# Reading the interface between a minibinder and an S-protein homolog

The target is an S-protein homolog from the bean tribe, Phaseoleae, and the sequence here may be just one domain of it. Its site combines β-strands with neighbouring loops, presenting hydrophobic side chains among polar and charged ones. The binder is an 88-residue miniprotein with four strands and two helices.

Target sequence: MRKTTCRSIHHVSLLFLLTMCLLINADCSESSSLNRSAIPSNYHLSSNDTNINILFLSIASGMSPNDPPVFFFYNYGETRIYLHPGKPFTKLANFDRKVILMYWDVLCVIFYAYDPTMEGGHQKIYWLVKPDGVFHSWDNNNWEKRKTWNNQACN

Starting binder: MSEPDNIIYYKKDGKTYSIDGYLIETPEGEKYLILVYRLEKKEDGFEEKILEKEYTFPKDAFNEALEKVSKENGPNFKINQIIERLLK

Predicted starting complex, target first:
């Protein structure tokens, strides 16, 4: 299903679509209750009496404090998130695919912080960002390099 | 405040719920804010989100509880197991 690797995925936000749906629906209602919202059609309902599983996602810097800063965009977001040594980015999340576009000085990398086809049902996902690449773990102890930095694919 | 985290939807007793999780910064440090909503369909076709529960836990305490629950219950641990541990 995927057509491109690094170039084409940064312009459509699920959050943008949710916001537009909420605005349109709110305009159609006589009731001005702040509790009213349109539920987006792309969310997934769990079955009745379901297990309430969560994903714990951690992205940590293994850079030196003297290295250029690392920043990334989480899951098609437009806000730069800076990753500082000693302060991991952590998130409680659902199990939909999550895309990271990350920059380090003139280098970049795109990877799936969570890919439901690749994580084997694990609920704890750890990433460590180092000068020689981006490392993955399920236990924060045993690491596998999953990506290396790119110098040309980021425009 | 960061963008909203992803939302987990589930059903219980014929009702639809969501759990919204956020990492927030407070004067006491980073905390997880966990909001449990019940979703009700109104006759006009719109759904309302009704806040039923709100939990706030220090990030480090929550992460420690998560590790213990994960170790004790295996790979399919649930958020309520973590919350129950923290509320004791």
């Amino acid at each position: 299903m995927r057509k491109t690797t690094c170039r084409s995925i940064h312009h459509v936000s699920l959050l943008f679509l949710l916001t537009m749906c909420l605005l349109i629906n709110a305009d159609c209602s006589e009731s001005s209750s702040l509790n009213r919202s349109a539920i987006p059609s792309n969310y997934h309902l769990s079955s009745n009496d379901t297990n309430i599983n969560i994903l714990f996602l951690s992205i940590a810097s293994g850079m030196s404090p003297n290295d250029p800063p690392v920043f990334f965009f989480y899951n098609y977001g437009e806000t730069r998130i800076y990753l500082h040594p000693g302060k991991p980015f952590t998130k409680l999340a659902n199990f939909d695919r999550k895309v990271i576009l990350m920059y380090w000085d003139v280098l970049c990398v795109i990877f799936y912080a969570y890919d439901p086809t690749m994580e084997g049902g694990h609920q704890k996902i750890y990433w460590l960002v180092k000068p020689d690449g981006v490392f993955h773990s399920w236990d924060n102890n045993n690491w596998e390099k999953r990506k290396t930095w790119n110098n040309q694919a980021c425009n | 405040m960061s963008e909203p985290d992803n939302i987990i939807y589930y059903k219980k007793d014929g009702k639809t719920y969501s759990i919204d999780g956020y990492l927030i910064e407070t004067p006491e440090g980073e905390k997880y804010l966990i909001l449990v909503y019940r979703l009700e369909k109104k006759e006009d076709g719109f759904e309302e989100k009704i806040l039923e529960k709100e939990y706030t836990f220090p990030k480090d305490a929550f992460n420690e509880a998560l590790e213990k629950v994960s170790k004790e219950n295996g790979p399919n641990f649930k958020i309520n197991q973590i919350i129950e541990r923290l509320l004791k």

Every structure and every effect on binding described here comes from computation, with no experiment behind it. Each mutant is made from the current lead, meaning the best design so far, and is compared with it.

## Across from the target's strands

G21I puts isoleucine on the binder's second strand, where glycine has no steady contact with the target. The predicted call is that it greatly enhances binding. I21 rests against target L92, and as the pose shifts, binder D5 gains hydrogen bonds to target Y74 and N94 while binder I34 loses L92. Glycine has no side chain, so isoleucine probably fills a gap beside the hydrophobic leucine. This mutant becomes the current lead.

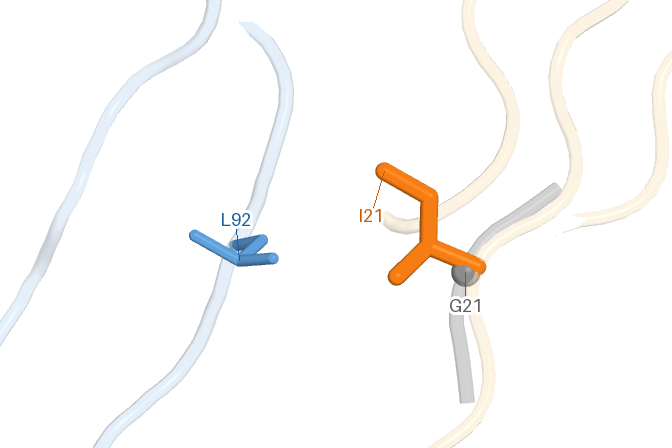
G21I is shown beside target L92, with the old residue in gray, the new one in orange and the target in blue. Here and below, any dashes link polar atoms that lie close in one sampled model; the text follows the consensus of the predictions, so the two can differ.

F62Y adds a hydroxyl to a ring on the binder's first helix that lies against target L92. Following this substitution, the binder is expected to hold the target far less tightly. The tyrosine only grazes L92, and the binder adopts a different pose. The spot may need both the shape and the nonpolar character of phenylalanine, and burying a hydroxyl without a partner is costly. F62 stays.

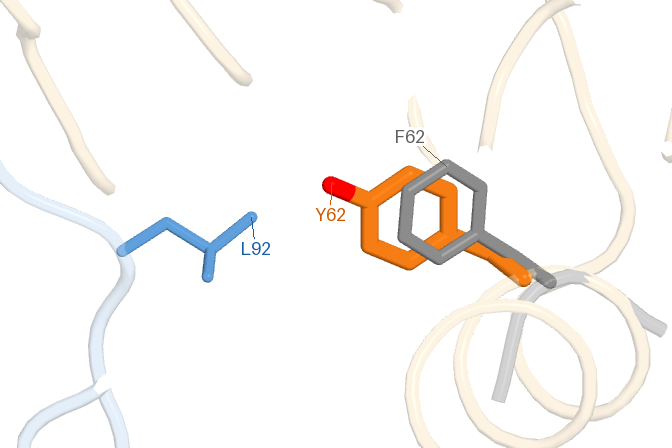
F62Y is shown with target L92.

## The first strand and the loops

Y10R replaces a first-strand tyrosine that touches target D49 and I52 and hydrogen-bonds to the D49 backbone. Where it is made, predicted affinity is about preserved. Arginine finds no lasting partner, but in the shifted pose binder N6 and I7 gain contacts around target N94 while binder D5 loses some of its own. These changes may offset one another. The current lead is unchanged.

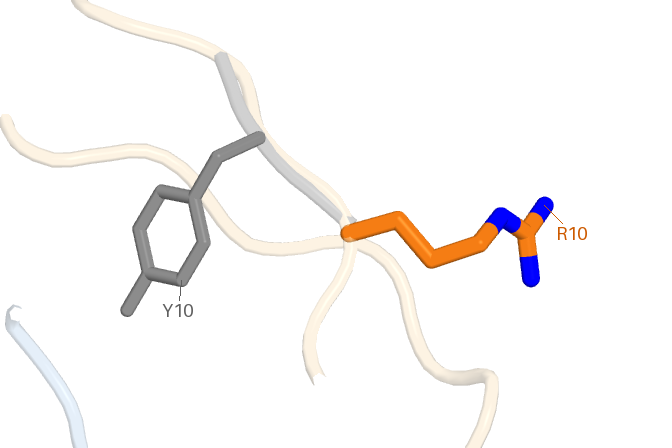
Y10R is shown with no target residue near enough to draw.

D13G+K78Y alters two binder loop residues. D13 has no steady target contact, while K78 lies along target N51 and I52 and hydrogen-bonds to N53. I read the prediction as a loss for binding. Y78 touches the same residues without the hydrogen bond, and G13 just brushes target D49. The missing bond or a floppier loop could be responsible, but neither substitution is tested alone. Neither is kept.

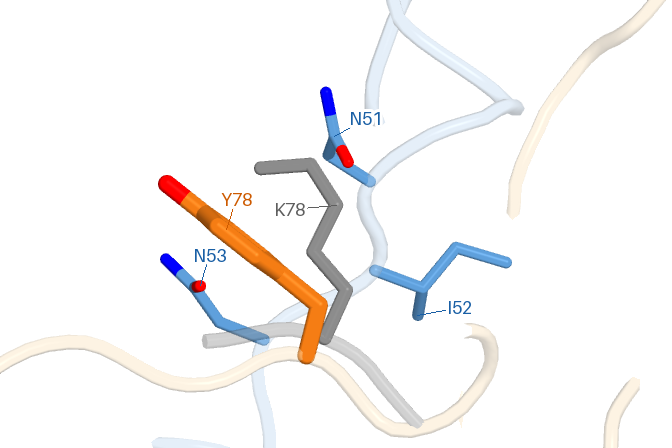
K78Y is shown with target N51, I52 and N53.

## The third strand and the first helix

Y32W enlarges a ring on the binder's third strand that leans on target L92. The computed verdict is sharply reduced binding. The mutant cannot be placed reliably on the target, so there are no new contacts to read. One plausible inference is that tryptophan is too bulky for a spot where binder I21 and F62 also gather around L92. Y32 stays.

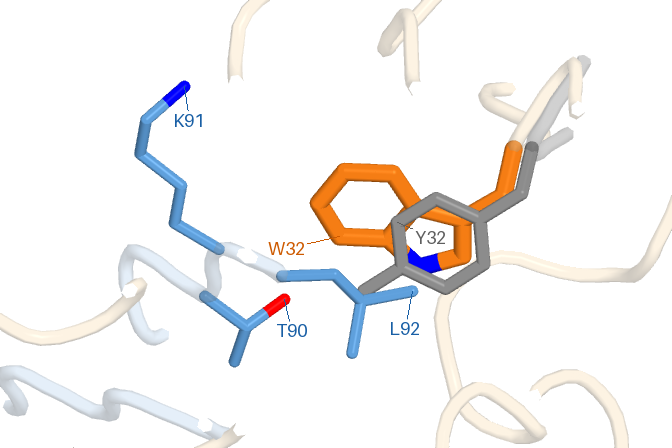
Y32W is shown with target T90, K91 and L92.

E30D shortens an acidic side chain on the same strand, one with no steady target partner in the current lead. With this substitution, the binder is predicted to bind about as tightly as before. Aspartate also makes no lasting contact, and keeping the charge at an unengaged position probably disturbs little. It is not carried forward.

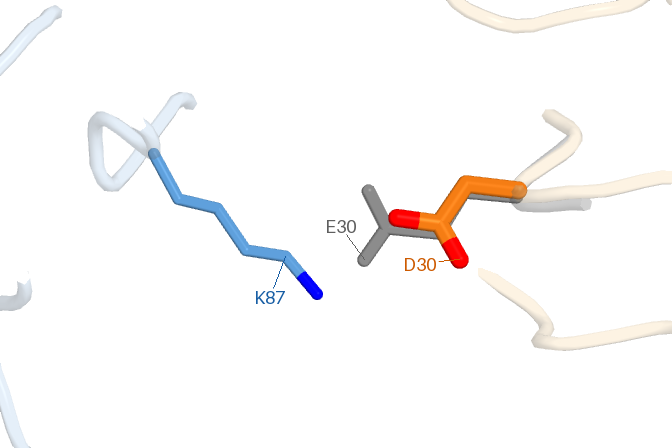
E30D is shown with target K87.

F62I returns to the binder phenylalanine that meets target L92, this time with a smaller, branched hydrophobic side chain. Here, modelled affinity falls steeply. No dependable pose emerges. Since tyrosine also fares badly, neither an aromatic ring nor hydrophobicity seems sufficient, and the position appears to need phenylalanine's particular fit. The current lead keeps F62.

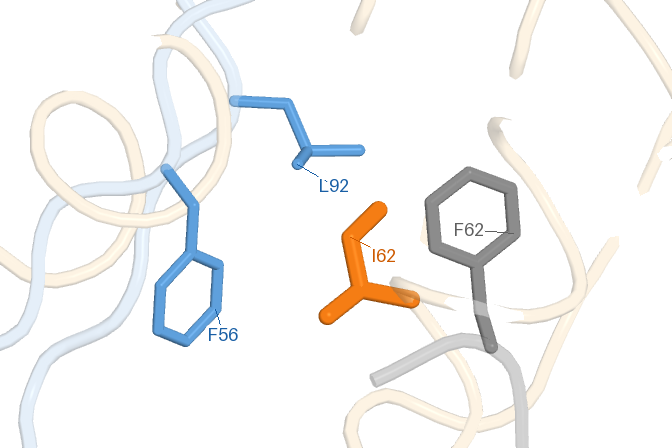
F62I is shown with target F56 and L92.

E67I replaces a first-helix glutamate that forms a salt bridge with target K124 and a hydrogen bond with Y126. As I see it, this is a large predicted loss for binding. The mutant has no trustworthy placement on the target. Isoleucine can make neither polar interaction, which suggests that the carboxylate helps hold this helix in position. E67 is retained.

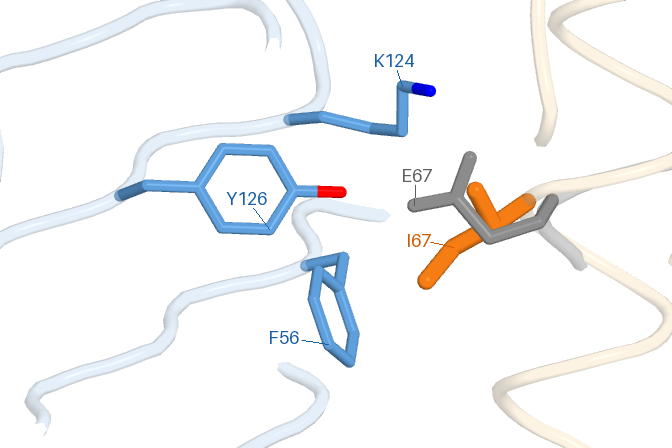
E67I is shown with target F56, K124 and Y126.

## The rim and the second helix

N76K changes a binder loop asparagine that hydrogen-bonds to target N53. The predicted call is essentially no effect on binding. The pose shifts and lysine bonds to the backbone of target G121 instead, apparently an even trade. The current lead stands.

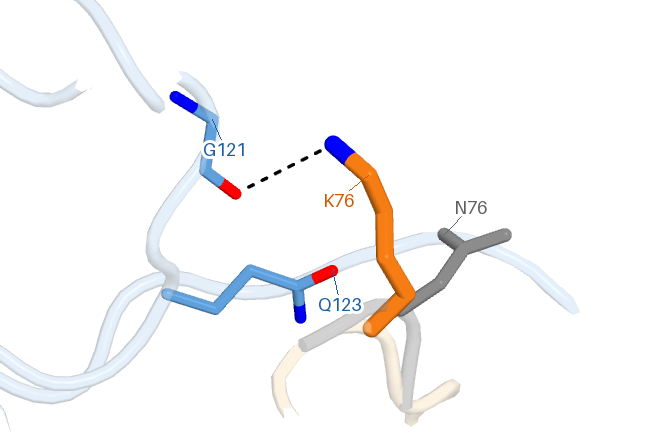
N76K is shown with target G121 and Q123.

F46Y adds a hydroxyl to a fourth-strand ring that has no steady target contact in the current lead. Following the change, the binder is expected to hold the target about equally well. Y46 is likewise unengaged and is not kept. Compare F62Y: the same chemical change seems to matter much more when the ring sits within the interface.

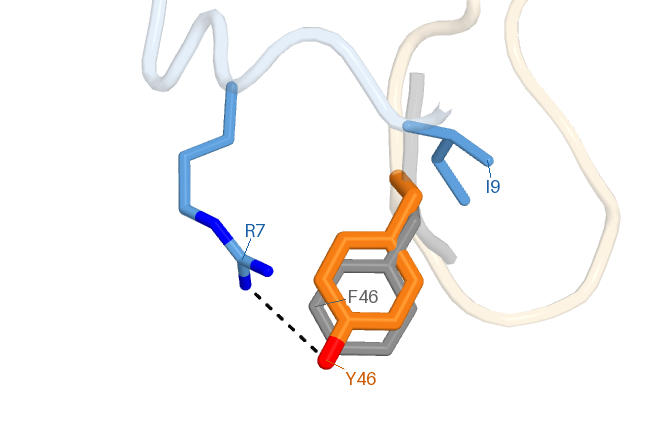
F46Y is shown with target R7 and I9.

E3D+K49G shortens binder E3, which sits in a loop near the like-charged target D96, and removes the side chain of K49, a fourth-strand residue with no steady partner. With both in place, computed affinity holds about level. D3 skims target P40, and G49 makes no lasting contact. Any relief of charge repulsion is presumably small or offset, and the pair is left behind.

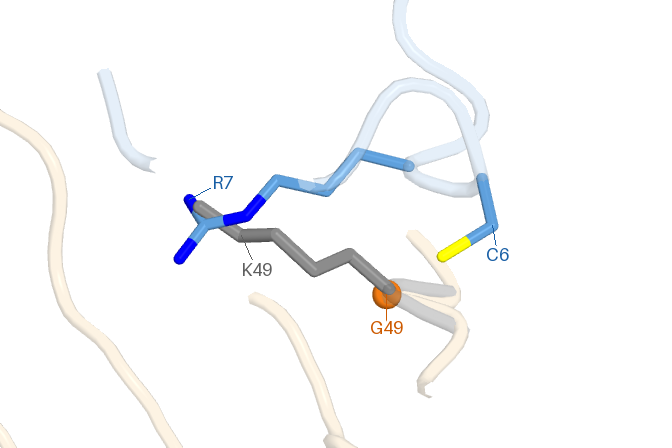
K49G is shown with target C6 and R7.

I79T alters a second-helix residue whose side chain nestles against target T50 and I54 while its backbone hydrogen-bonds to that of I52. I take the prediction as a heavy loss for binding. The mutant settles into no reliable pose. Threonine could still offer the backbone bond, so the likelier problem is a side chain too small and polar to cover this largely hydrophobic patch. It is not adopted.

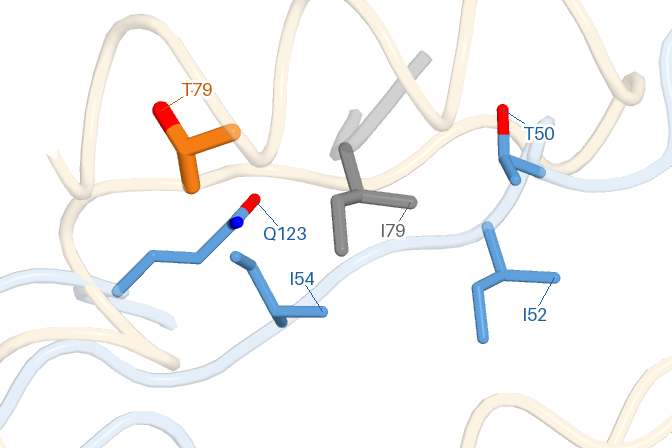
I79T is shown with target T50, I52, I54 and Q123.

Y10R+I79L revisits binder Y10, which contacts target D49 and I52, along with I79, which sits against target T50 and I54. The computed verdict is enhanced binding. R10 again has no steady partner, while L79 keeps the side-chain contacts and the backbone bond to target I52. The pose shifts, bringing binder I7 onto I52 in place of I8.

Because Y10R alone is neutral on the same background, leucine is the likely source of the gain, although it may depend on the arginine. Its different branching may simply fit the same patch better. Both substitutions enter the current lead.

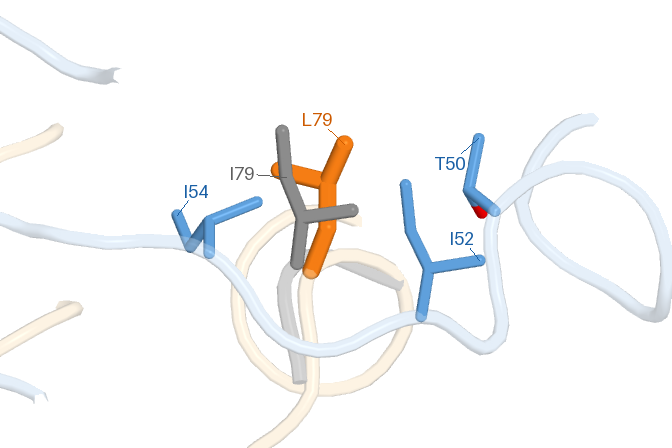
I79L is shown with target T50, I52 and I54.

## The sheet and its polar surroundings

L23D puts a negative charge on the binder's second strand, where leucine makes only glancing contact with target T90. Following this substitution, the binder is predicted to bind more tightly. D23 forms a salt bridge with target K91, and binder K59 and N63 gain hydrogen bonds to T90 as the pose shifts. An acid probably suits the neighbouring lysine better than an underused hydrophobic side chain does. This mutant becomes the current lead.

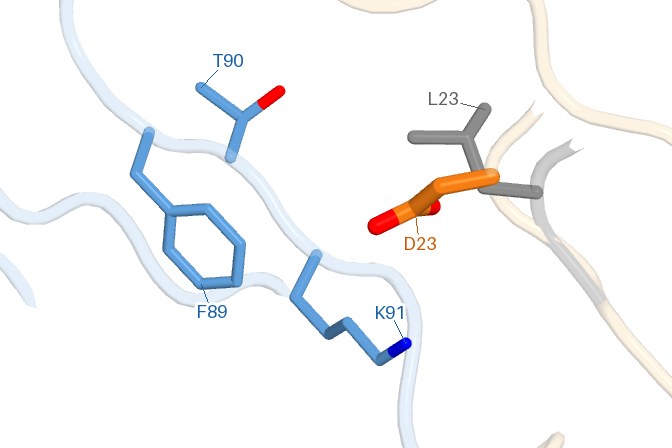
L23D is shown with target F89, T90 and K91.

E3I swaps a glutamate near the binder's N-terminus, now without a steady target contact, for a hydrophobic residue. Where it is made, modelled affinity is roughly preserved. Isoleucine finds no partner either. Together with the earlier mutant containing E3D, this suggests a tolerant position. E3 stays.

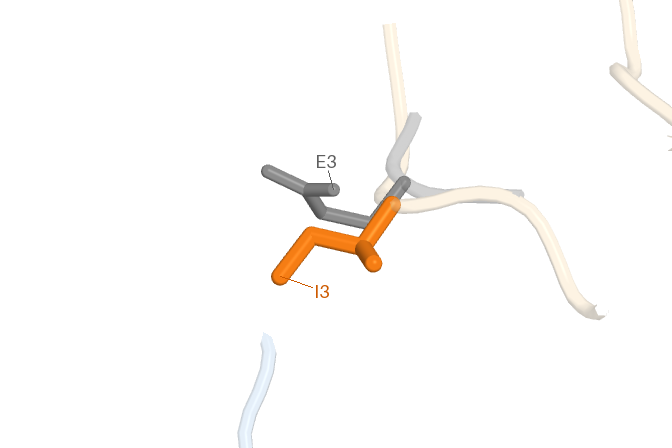
E3I is shown with no target residue within drawing distance.

D5L replaces a first-strand aspartate that hydrogen-bonds to target Y74, touches A93 and forms a salt bridge with K98. To my eye, the prediction is a loss for binding. Leucine holds none of those contacts, and in the shifted pose binder Y32 loses its hydrogen bond to target T90. The cost could come from removing aspartate or from accommodating a bulky hydrophobic group among polar neighbours. The substitution is not kept.

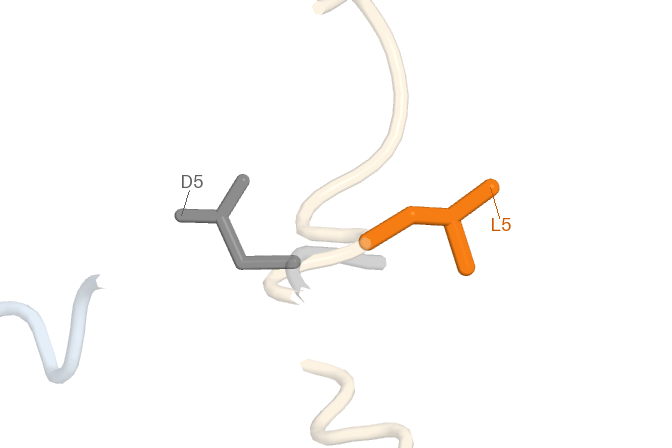
D5L is shown with no target residue close enough to include.

D5G removes the same side chain altogether, and with it the links to target Y74, A93 and K98. The predicted call is that binding hardly changes. Glycine makes no steady contact, so the aspartate's interactions appear dispensable. The D5L penalty therefore more likely comes from leucine itself or the shift it causes. A salt bridge seen in a model need not be contributing much. The current lead keeps D5.

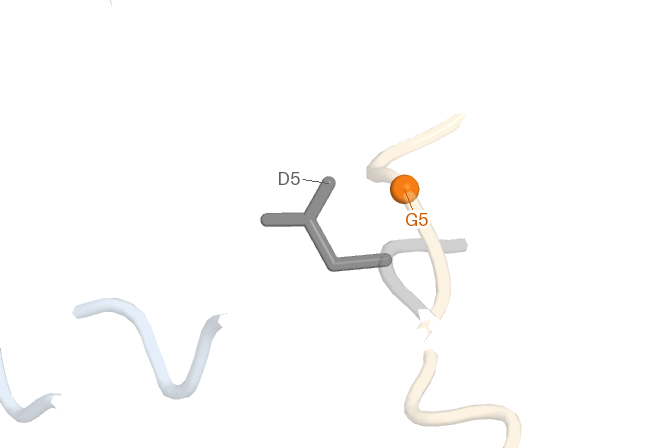
D5G is shown with no target residue near enough to draw.

E30L+Y55Q changes binder E30, which by now forms a salt bridge with target K87, and fourth-strand Y55, which lightly brushes target T50. Where both are made, predicted affinity drops. Neither new residue has a lasting target contact, and the pose is different. Losing the salt bridge may matter, or the tyrosine may support the binder's own fold, but this pair cannot separate those possibilities. Neither substitution is carried forward.

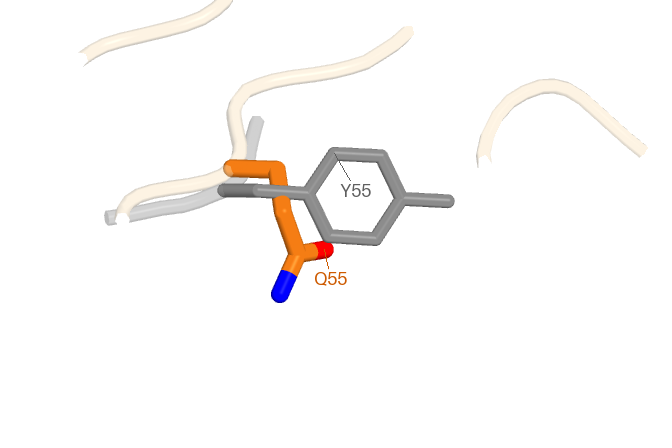
Y55Q is shown with no target residue within drawing distance.

## The interface as a whole

The best design overall carries Y10R+G21I+L23D+I79L. It is predicted to bind far better than the starting binder, and its interface is modelled with confidence.

Final binder: MSEPDNIIYRKKDGKTYSIDIYDIETPEGEKYLILVYRLEKKEDGFEEKILEKEYTFPKDAFNEALEKVSKENGPNFKLNQIIERLLK

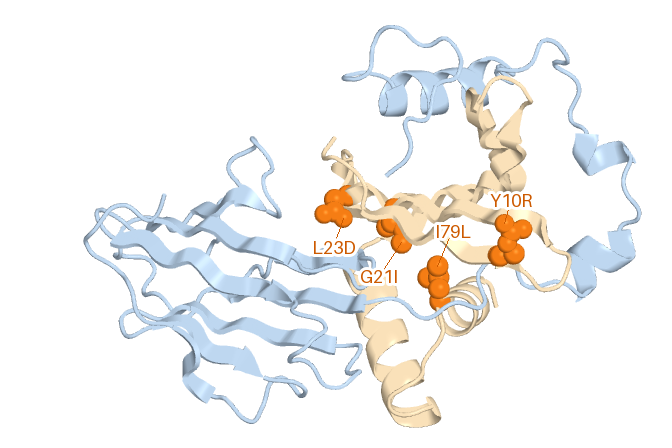
The whole final complex is shown with the target in pale blue, the binder in pale orange and the side chains that differ from the start as orange spheres.

The predictions favor a well-fitted hydrophobic center. Target L92 is best served by isoleucine at binder position 21, tyrosine at 32 and phenylalanine at 62. The patch formed by target T50, I52 and I54 calls for a sizeable aliphatic residue at binder position 79, where leucine, accompanied by R10, does best. Around that center, the predictions favor acids facing lysines: binder E67 opposite target K124, and binder D23 opposite target K91.

Binder positions 3, 10, 46, 49 and 76 tolerate the substitutions tried, and position 5 accepts glycine. The computed results argue against tyrosine or isoleucine at 62, tryptophan at 32, a small polar residue at 79, and bulky hydrophobic replacements for the acids at 5 and 67. They also disfavor D13G+K78Y and E30L+Y55Q, although those warnings apply only to the pairs as tested.